Engineer: How does a binder grip a site made of strands and loops, where backbone groups that need hydrogen bonds lie among greasy side chains? The target is a DUF2442 domain-containing protein from Hyphomicrobiales, and the binder is a nanobody.

Target sequence: MTVLQIEIEDTRPVAAHCDSQHLHVTLADGRSLSAPLWWYPRLAKANEAARASIEFQPMGLHWPDIDEDISIASILRGQKAPGAIEPGQAA

Starting nanobody: QVQLVESGGGLVQAGGSLRLSCAASGLTSSIKVMGWFRQAPGKEREFVAAITRSGYTLYADSVKGRFTISRDNSKNTQYLQMNSLKPEDTAVYYCAAAPLYALPLEEFYKYWGQGTQVTVSS

Here is the predicted structure of the unmutated complex.
């Protein structure tokens, strides 16, 4: 699908990292996305080495050490992973 | 410490091809991204291409379809195959390596080679 390839190219990830609170992603078209780590329990519980081990894909990011996949589309839609619990709500 | 050594630059006629090589040595396990930047006389250094350890690539629009970046993880070496060269590709080409995933962003590249001159004559 030629139209899908054009749209994928615009939203391809070109940079990514986690800090203590957020996953940060930069897209090929220059947009920056930030999603709270509590959206992704596997990332939130992972050690720093596991969080830093990222495989880039045209449609998203994969963390091989924790078997986590996060699509760019899911970040744009605000989709949380199953089991996500907002901090402070659990307390 | 990581050392980067470029080779393969030179003089070529427009429409020709060159293959640049960049060998990394030292503490290479920390490298997440390897890439190429170039600087033409009187211009700012600009991104050309980058590749992650797993083979994910990014190219500047000006070189897409003409340049191909690749890497051989067993040799800690990356390559830039430059085809259909144009006079505007004339520049000093720098190999660079980053410990972070920020493929086009020059400020995140920690290690740099000395540069190799590429000259494309009309």
């Amino acid at each position: 699908m030629t139209v899908l390839q054009i749209e994928i190219e615009d939203t391809r990830p070109v940079a990514a990292h986690c800090d203590s609170q957020h996953l940060h992603v930069t897209l090929a078209d220059g947009r920056s996305l930030s999603a709270p780590l509590w959206w992704y329990p596997r990332l939130a519980k992972a050690n720093e080495a596991a969080r830093a081990s990222i495989e880039f894909q045209p449609m998203g990011l994969h963390w091989p050490d924790i078997d986590e996949d996060i699509s760019i589309a899911s970040i744009l839609r605000g989709q949380k992973a199953p089991g996500a619990i907002e901090p402070g709500q659990a307390a | 410490q990581v050392q980067l050594v470029e080779s393969g630059g030179g003089l070529v006629q427009a429409g020709g091809s060159l293959r640049l090589s960049c060998a990394a040595s030292g503490l290479t396990s920390s490298i997440k991204v390897m890439g190429w930047f170039r600087q033409a006389p009187g211009k700012e250094r600009e991104f050309v291409a980058a590749i992650t350890r797993s083979g994910y690539t990014l190219y500047a629009d000006s070189v897409k379809g003409r340049f191909t970046i690749s890497r051989d993880n067993s040799k800690n070496t990356q390559y830039l195959q430059m085809n259909s060269l144009k006079p505007e590709d004339t520049a000093v080409y720098y190999c660079a390596a980053a410990p972070l995933y920020a493929l086009p962003l020059e400020e995140f590249y920690k290690y740099w080679g000395q540069g190799t001159q590429v000259t494309v004559s009309s």

Analyst: Every structure and binding effect here is predicted, not measured. Numbering is sequential along each chain, with no antibody scheme. At the start, the binder's CDR3 loop makes backbone-to-backbone hydrogen bonds, from Y101 to target A16 and from L103 to target V14. Its CDR2 loop lies against target R12, V14 and F56 through P58, and its framework K64 forms a salt bridge with target E9. Each design is compared with the reference, the best so far.

Engineer: What does Y56->Q do in CDR2?

Analyst: Computed binding goes down. The tyrosine rests against target R12, F56, Q57 and P58, and hydrogen-bonds to R12 and the P13 backbone. The mutant cannot be placed reliably, but glutamine probably lacks the broad face to cover that patch.

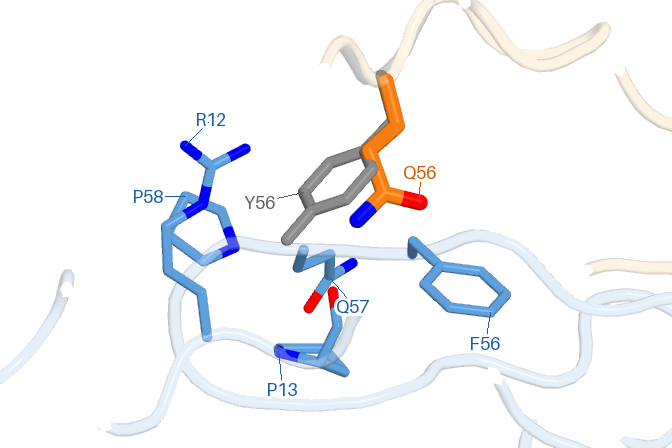
Y56->Q overlaid on the reference pose near target R12, P13, F56 and P58, with the old side chain gray, the new one orange and target residues blue. Dashes in these pictures mark polar contacts in a single prediction; some don't hold up in repeat predictions, and the text doesn't count them.

Engineer: And Y101->R in CDR3?

Analyst: Predicted affinity decreases sharply. Besides its backbone bond, binder Y101 presses against target I54 and F56 and hydrogen-bonds to the I54 backbone. No dependable pose emerges with arginine, whose flexible, charged side chain may suit those hydrophobic neighbours poorly.

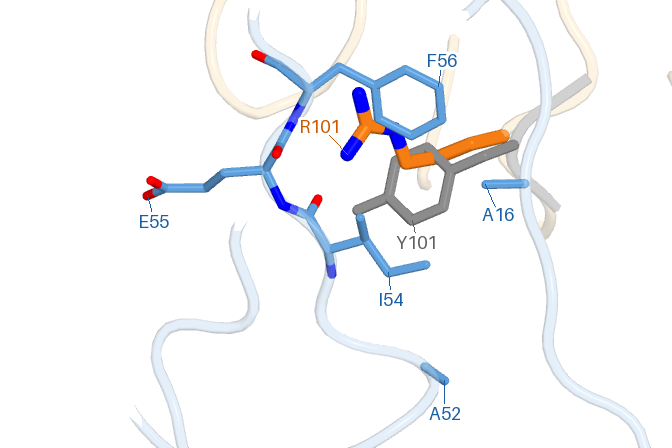
Y101->R overlaid on the reference pose near target A16, I54 and F56.

Engineer: What about A102->L next door?

Analyst: It comes out far behind in the prediction. The alanine only grazes target V14 and A15, but it sits between the binder residues that pair with the target backbone. Leucine may crowd that pairing, though its placement is uncertain.

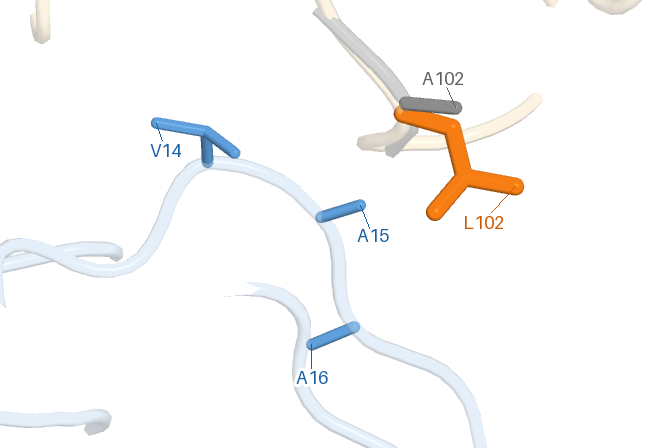
A102->L overlaid on the reference pose beside target V14, A15 and A16.

Engineer: How does L58->Y/Y101->G/P104->A fare?

Analyst: The predicted effect is negative. Binder L58 and P104 both lean on target V14, so this alters that packing while removing the ring at 101. The resulting arrangement is unclear, and no single mutation can be blamed.

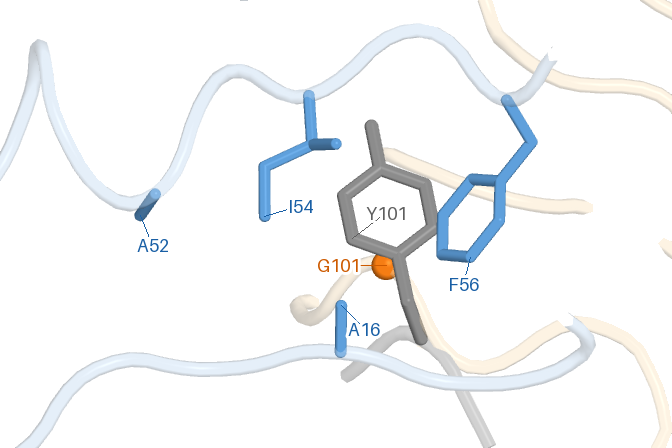
Y101->G with target A16, A52, I54 and F56.

Engineer: What happens with Y101->F?

Analyst: Computed binding drops steeply. Phenylalanine keeps the ring but lacks the hydroxyl that bonds to the target I54 backbone. That suggests the bond matters, although there is no trustworthy pose to confirm it.

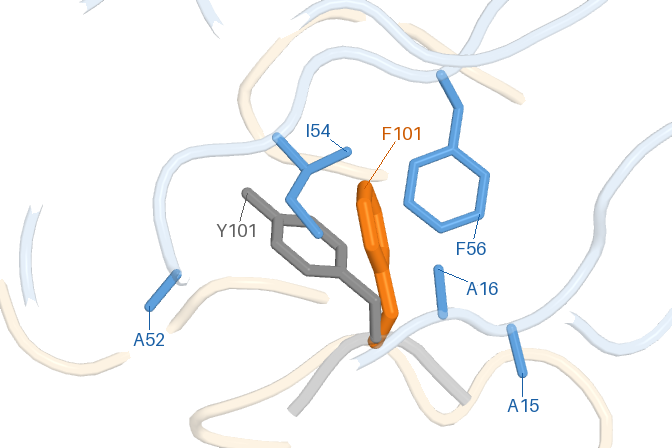
Y101->F overlaid on the reference pose near target A16, I54 and F56.

Engineer: And L58->I in CDR2?

Analyst: This design comes out behind in the prediction. Leucine lies against target V14. Isoleucine is similarly greasy but branches nearer the backbone, so shape may be the issue. Its own contacts are uncertain.

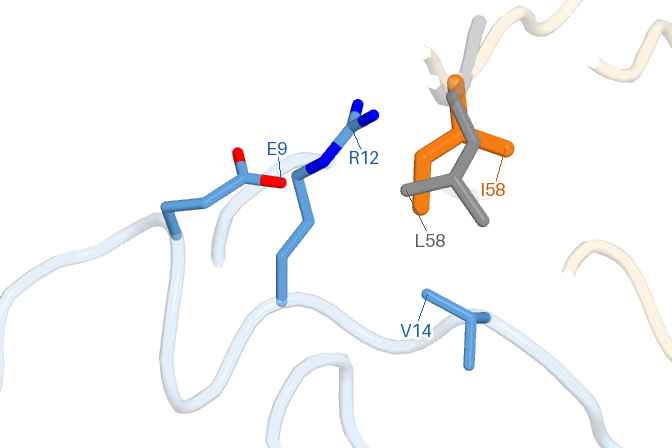
L58->I with target E9, R12 and V14.

Engineer: What does R53->N/P99->E/L100->R do?

Analyst: Predicted affinity increases greatly, and all three mutations enter the new reference. None of these binder positions, 53 in CDR2 or 99 and 100 in CDR3, touches the target consistently before or after. Binder K32 in CDR1 gains packing against target A52. A change in loop shape or charge might contribute, but the contacts do not explain so large a gain or single out a mutation.

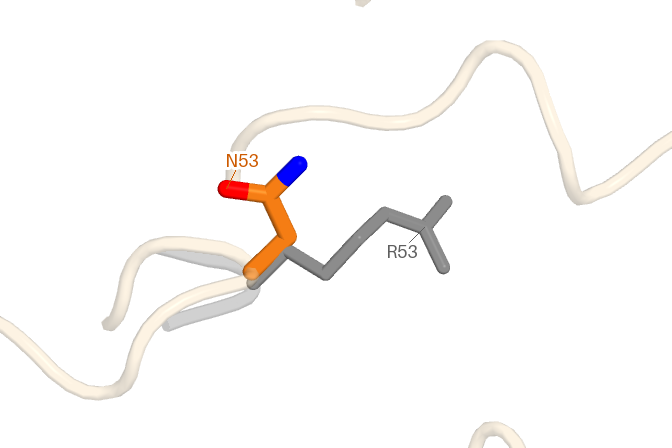
R53->N, with no target residue close enough to draw.

Engineer: From there, what about K32->R/Y56->R/Y101->K?

Analyst: It is predicted to be very damaging. It changes the lysine touching target A52 and replaces both tyrosines that meet target F56 with positive side chains. Lost aromatic packing is a plausible cause, but the pose is unresolved and the effects cannot be separated.

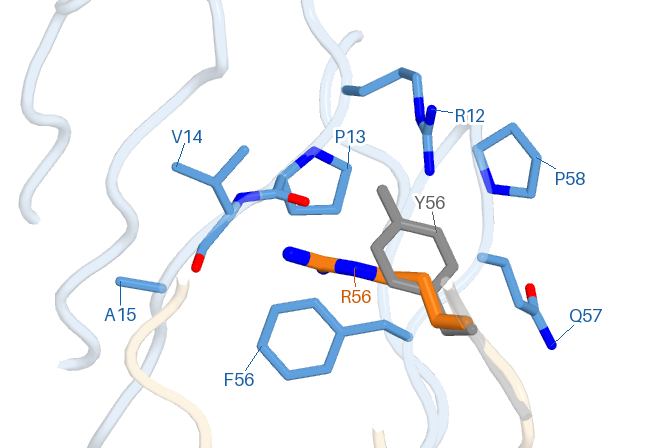
Y56->R overlaid on the reference pose near target R12, P13, F56 and P58.

Engineer: And L105->F in CDR3?

Analyst: Computed binding goes far down. The leucine has no lasting target contact and the mutant has no reliable pose, so the contacts leave this unexplained.

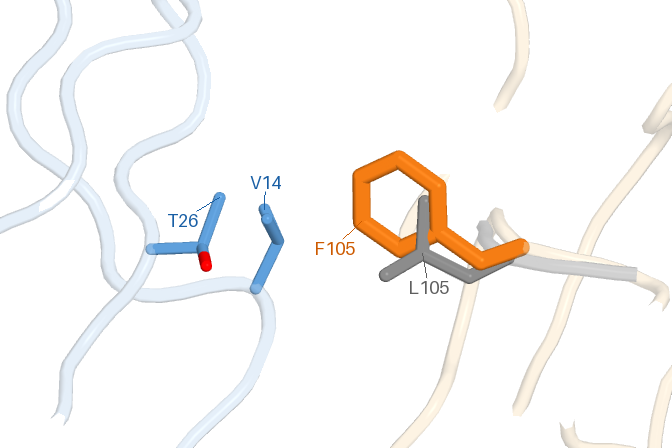
L105->F overlaid on the reference pose near target V14 and T26.

Engineer: How about R100->A?

Analyst: The predicted effect is positive, and A100 joins N53 and E99 in the reference. Neither side chain holds a target contact. Elsewhere, binder Y56 loses its packing and hydrogen bond with target R12, binder T57 loses its backbone bond to it, and binder K64 now sits near that like charge. These changes look unfavorable, so they do not account for the gain.

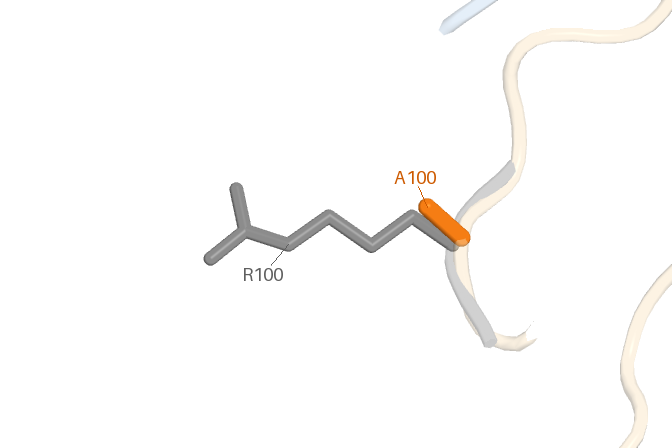
R100->A, with no target residue close enough to draw.

Engineer: What comes of Y56->W/L58->N/L103->F?

Analyst: It falls far behind in the prediction. The ring against target P13 and F56 through P58 grows, a hydrophobic partner of target V14 turns polar, and the residue paired with the V14 backbone gets bulkier. Without a credible pose, any of these could be responsible.

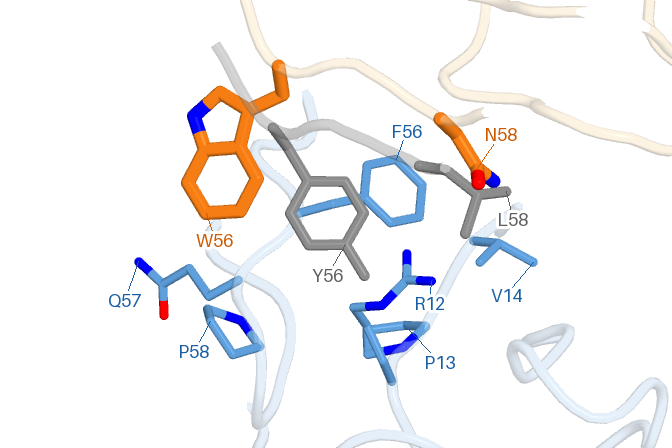
Y56->W/L58->N with target P13, V14, F56 and P58.

Engineer: And Y101->M?

Analyst: Predicted affinity decreases greatly. Methionine keeps the backbone bond to target A16 and the packing against I54 and F56, and binder L103 even gains contact with target F56. The bond to the target I54 backbone disappears, however. Hydrophobic contact alone seems a poor substitute for a ring bearing a hydroxyl.

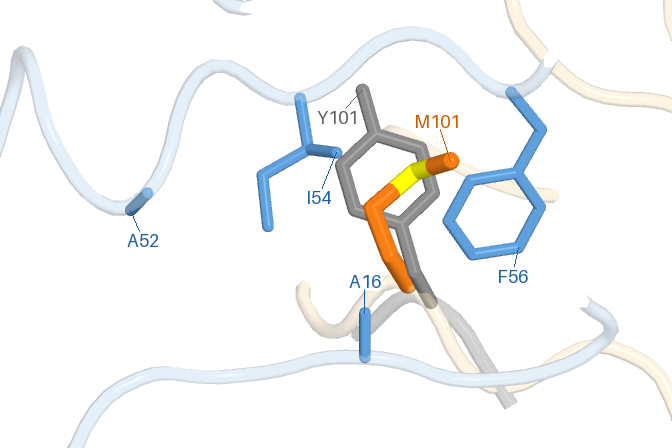
Y101->M with target A16, A52, I54 and F56.

Engineer: What does Y101->R do in this reference?

Analyst: The predicted effect is again strongly negative. Arginine can donate hydrogen bonds, but probably cannot reproduce tyrosine's fit against target I54 and F56. Its position remains uncertain.

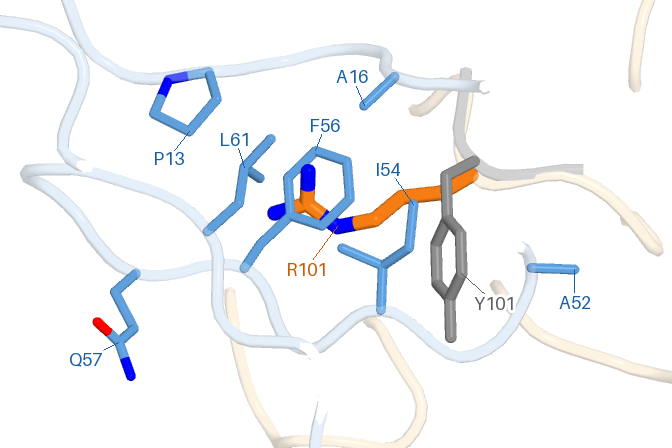
Y101->R overlaid on the reference pose near target A16, I54, F56 and L61.

Engineer: How does Y56->T/L103->F/P104->V compare?

Analyst: Computed binding falls a long way. The design removes the ring beside target P13 and P58 and changes both CDR3 residues at target V14. Less packing or the loss of proline's rigidity could matter, but no settled structure distinguishes them.

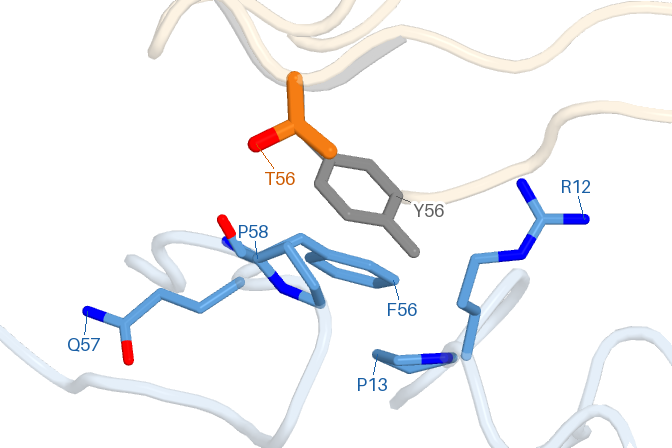
Y56->T overlaid on the reference pose near target P13, F56, Q57 and P58.

Engineer: And Y56->A alone?

Analyst: That is predicted to be severely damaging. The mutant's pose is unclear, but a methyl group cannot hydrogen-bond to the target P13 backbone and is unlikely to span target F56, Q57 and P58.

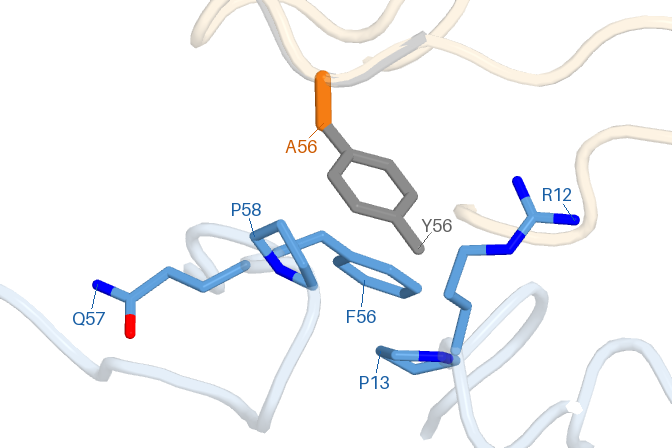
Y56->A overlaid on the reference pose near target P13, F56, Q57 and P58.

Engineer: What about Y101->F in this reference?

Analyst: It comes out behind in the prediction, though less heavily than it did against the start. The ring still meets target I54 and F56, and the A16 backbone bond survives, but the bond to the I54 backbone is lost. Binder Y56 and T57 regain their contacts with target R12, apparently without compensating. This points to the hydroxyl itself as useful.

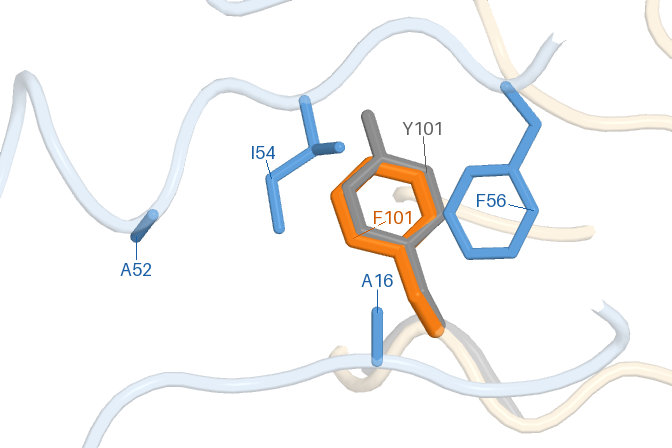
Y101->F with target A16, A52, I54 and F56.

Engineer: What does N53->R/P104->G/E106->A give?

Analyst: A large decrease in predicted affinity. In the reference, binder N53 just brushes target I54, binder P104 rests on target V14, and binder E106 has no stable contact. Glycine might loosen CDR3, and the other mutations make the binder more positive, but both the pose and the cause are uncertain.

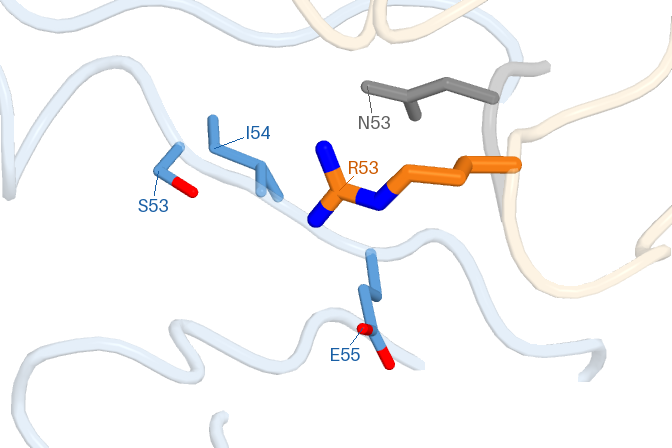
N53->R with target S53, I54 and E55.

Engineer: And S54->P/Y101->R/L103->F?

Analyst: Computed binding goes down sharply. Binder S54 lies against target E55, while binder Y101 and L103 pair with the target strand. The mutant cannot be positioned with confidence. Y101->R is damaging alone in the predictions and could suffice, so this says little about the other two.

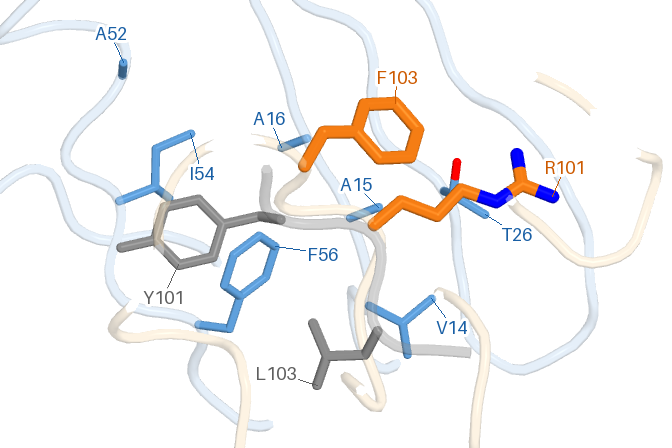
Y101->R/L103->F with target V14, A16, I54 and F56.

Engineer: How does Y56->F fare?

Analyst: The predicted effect is strongly negative. Phenylalanine could in principle cover the same patch, but it has no hydroxyl for the target P13 backbone. That lost bond is the likely cause, though no firm pose shows it.

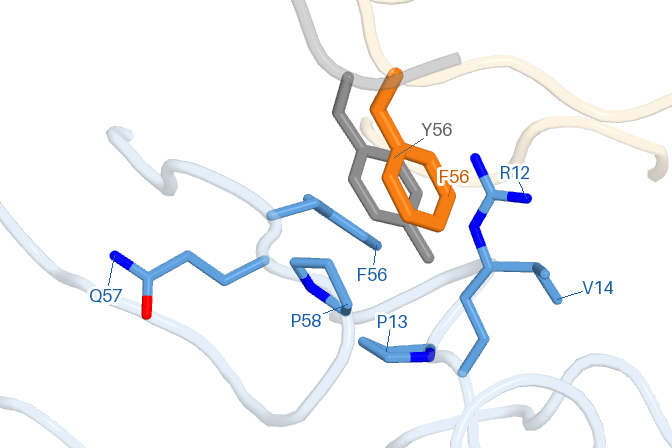
Y56->F with target P13, F56, Q57 and P58.

Engineer: Which design is best overall?

Analyst: The one carrying R53->N/P99->E/L100->A relative to the start. It comes out far ahead in the prediction, with a confidently modelled interface.

Its sequence: QVQLVESGGGLVQAGGSLRLSCAASGLTSSIKVMGWFRQAPGKEREFVAAITNSGYTLYADSVKGRFTISRDNSKNTQYLQMNSLKPEDTAVYYCAAAEAYALPLEEFYKYWGQGTQVTVSS

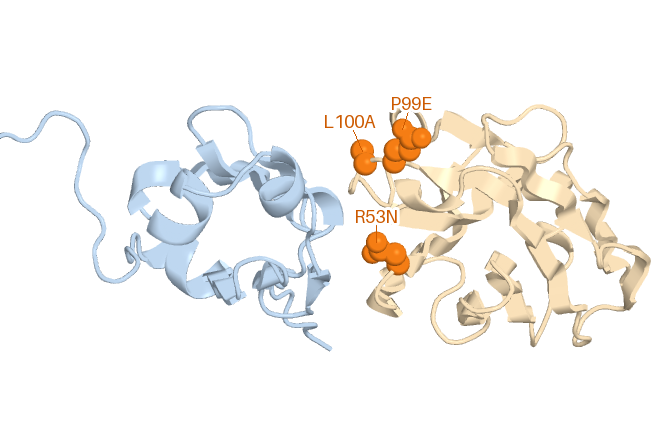
The whole final complex, with the target pale blue, the binder pale orange and the side chains of R53->N/P99->E/L100->A as orange spheres.

Engineer: So what does this target want from a binder?

Analyst: The predictions favor tyrosine at binder positions 56 and 101. Each lays a ring against target F56 and its neighbours while hydrogen-bonding to the target backbone, at P13 and I54 respectively. They also favor keeping the backbones of binder Y101 and L103 paired with target A16 and V14, with a small alanine between them. Binder L58 and P104 supply hydrophobic cover for target V14, and binder S54 meets target E55, although positions 54, 103 and 104 change only in combinations.

The computed gains come from outside the main contacts: binder N53 and E99 as part of a group, and alanine over arginine at 100. The predictions argue against replacing either tyrosine, even with phenylalanine, and against leucine at binder position 102, isoleucine at 58 or phenylalanine at 105.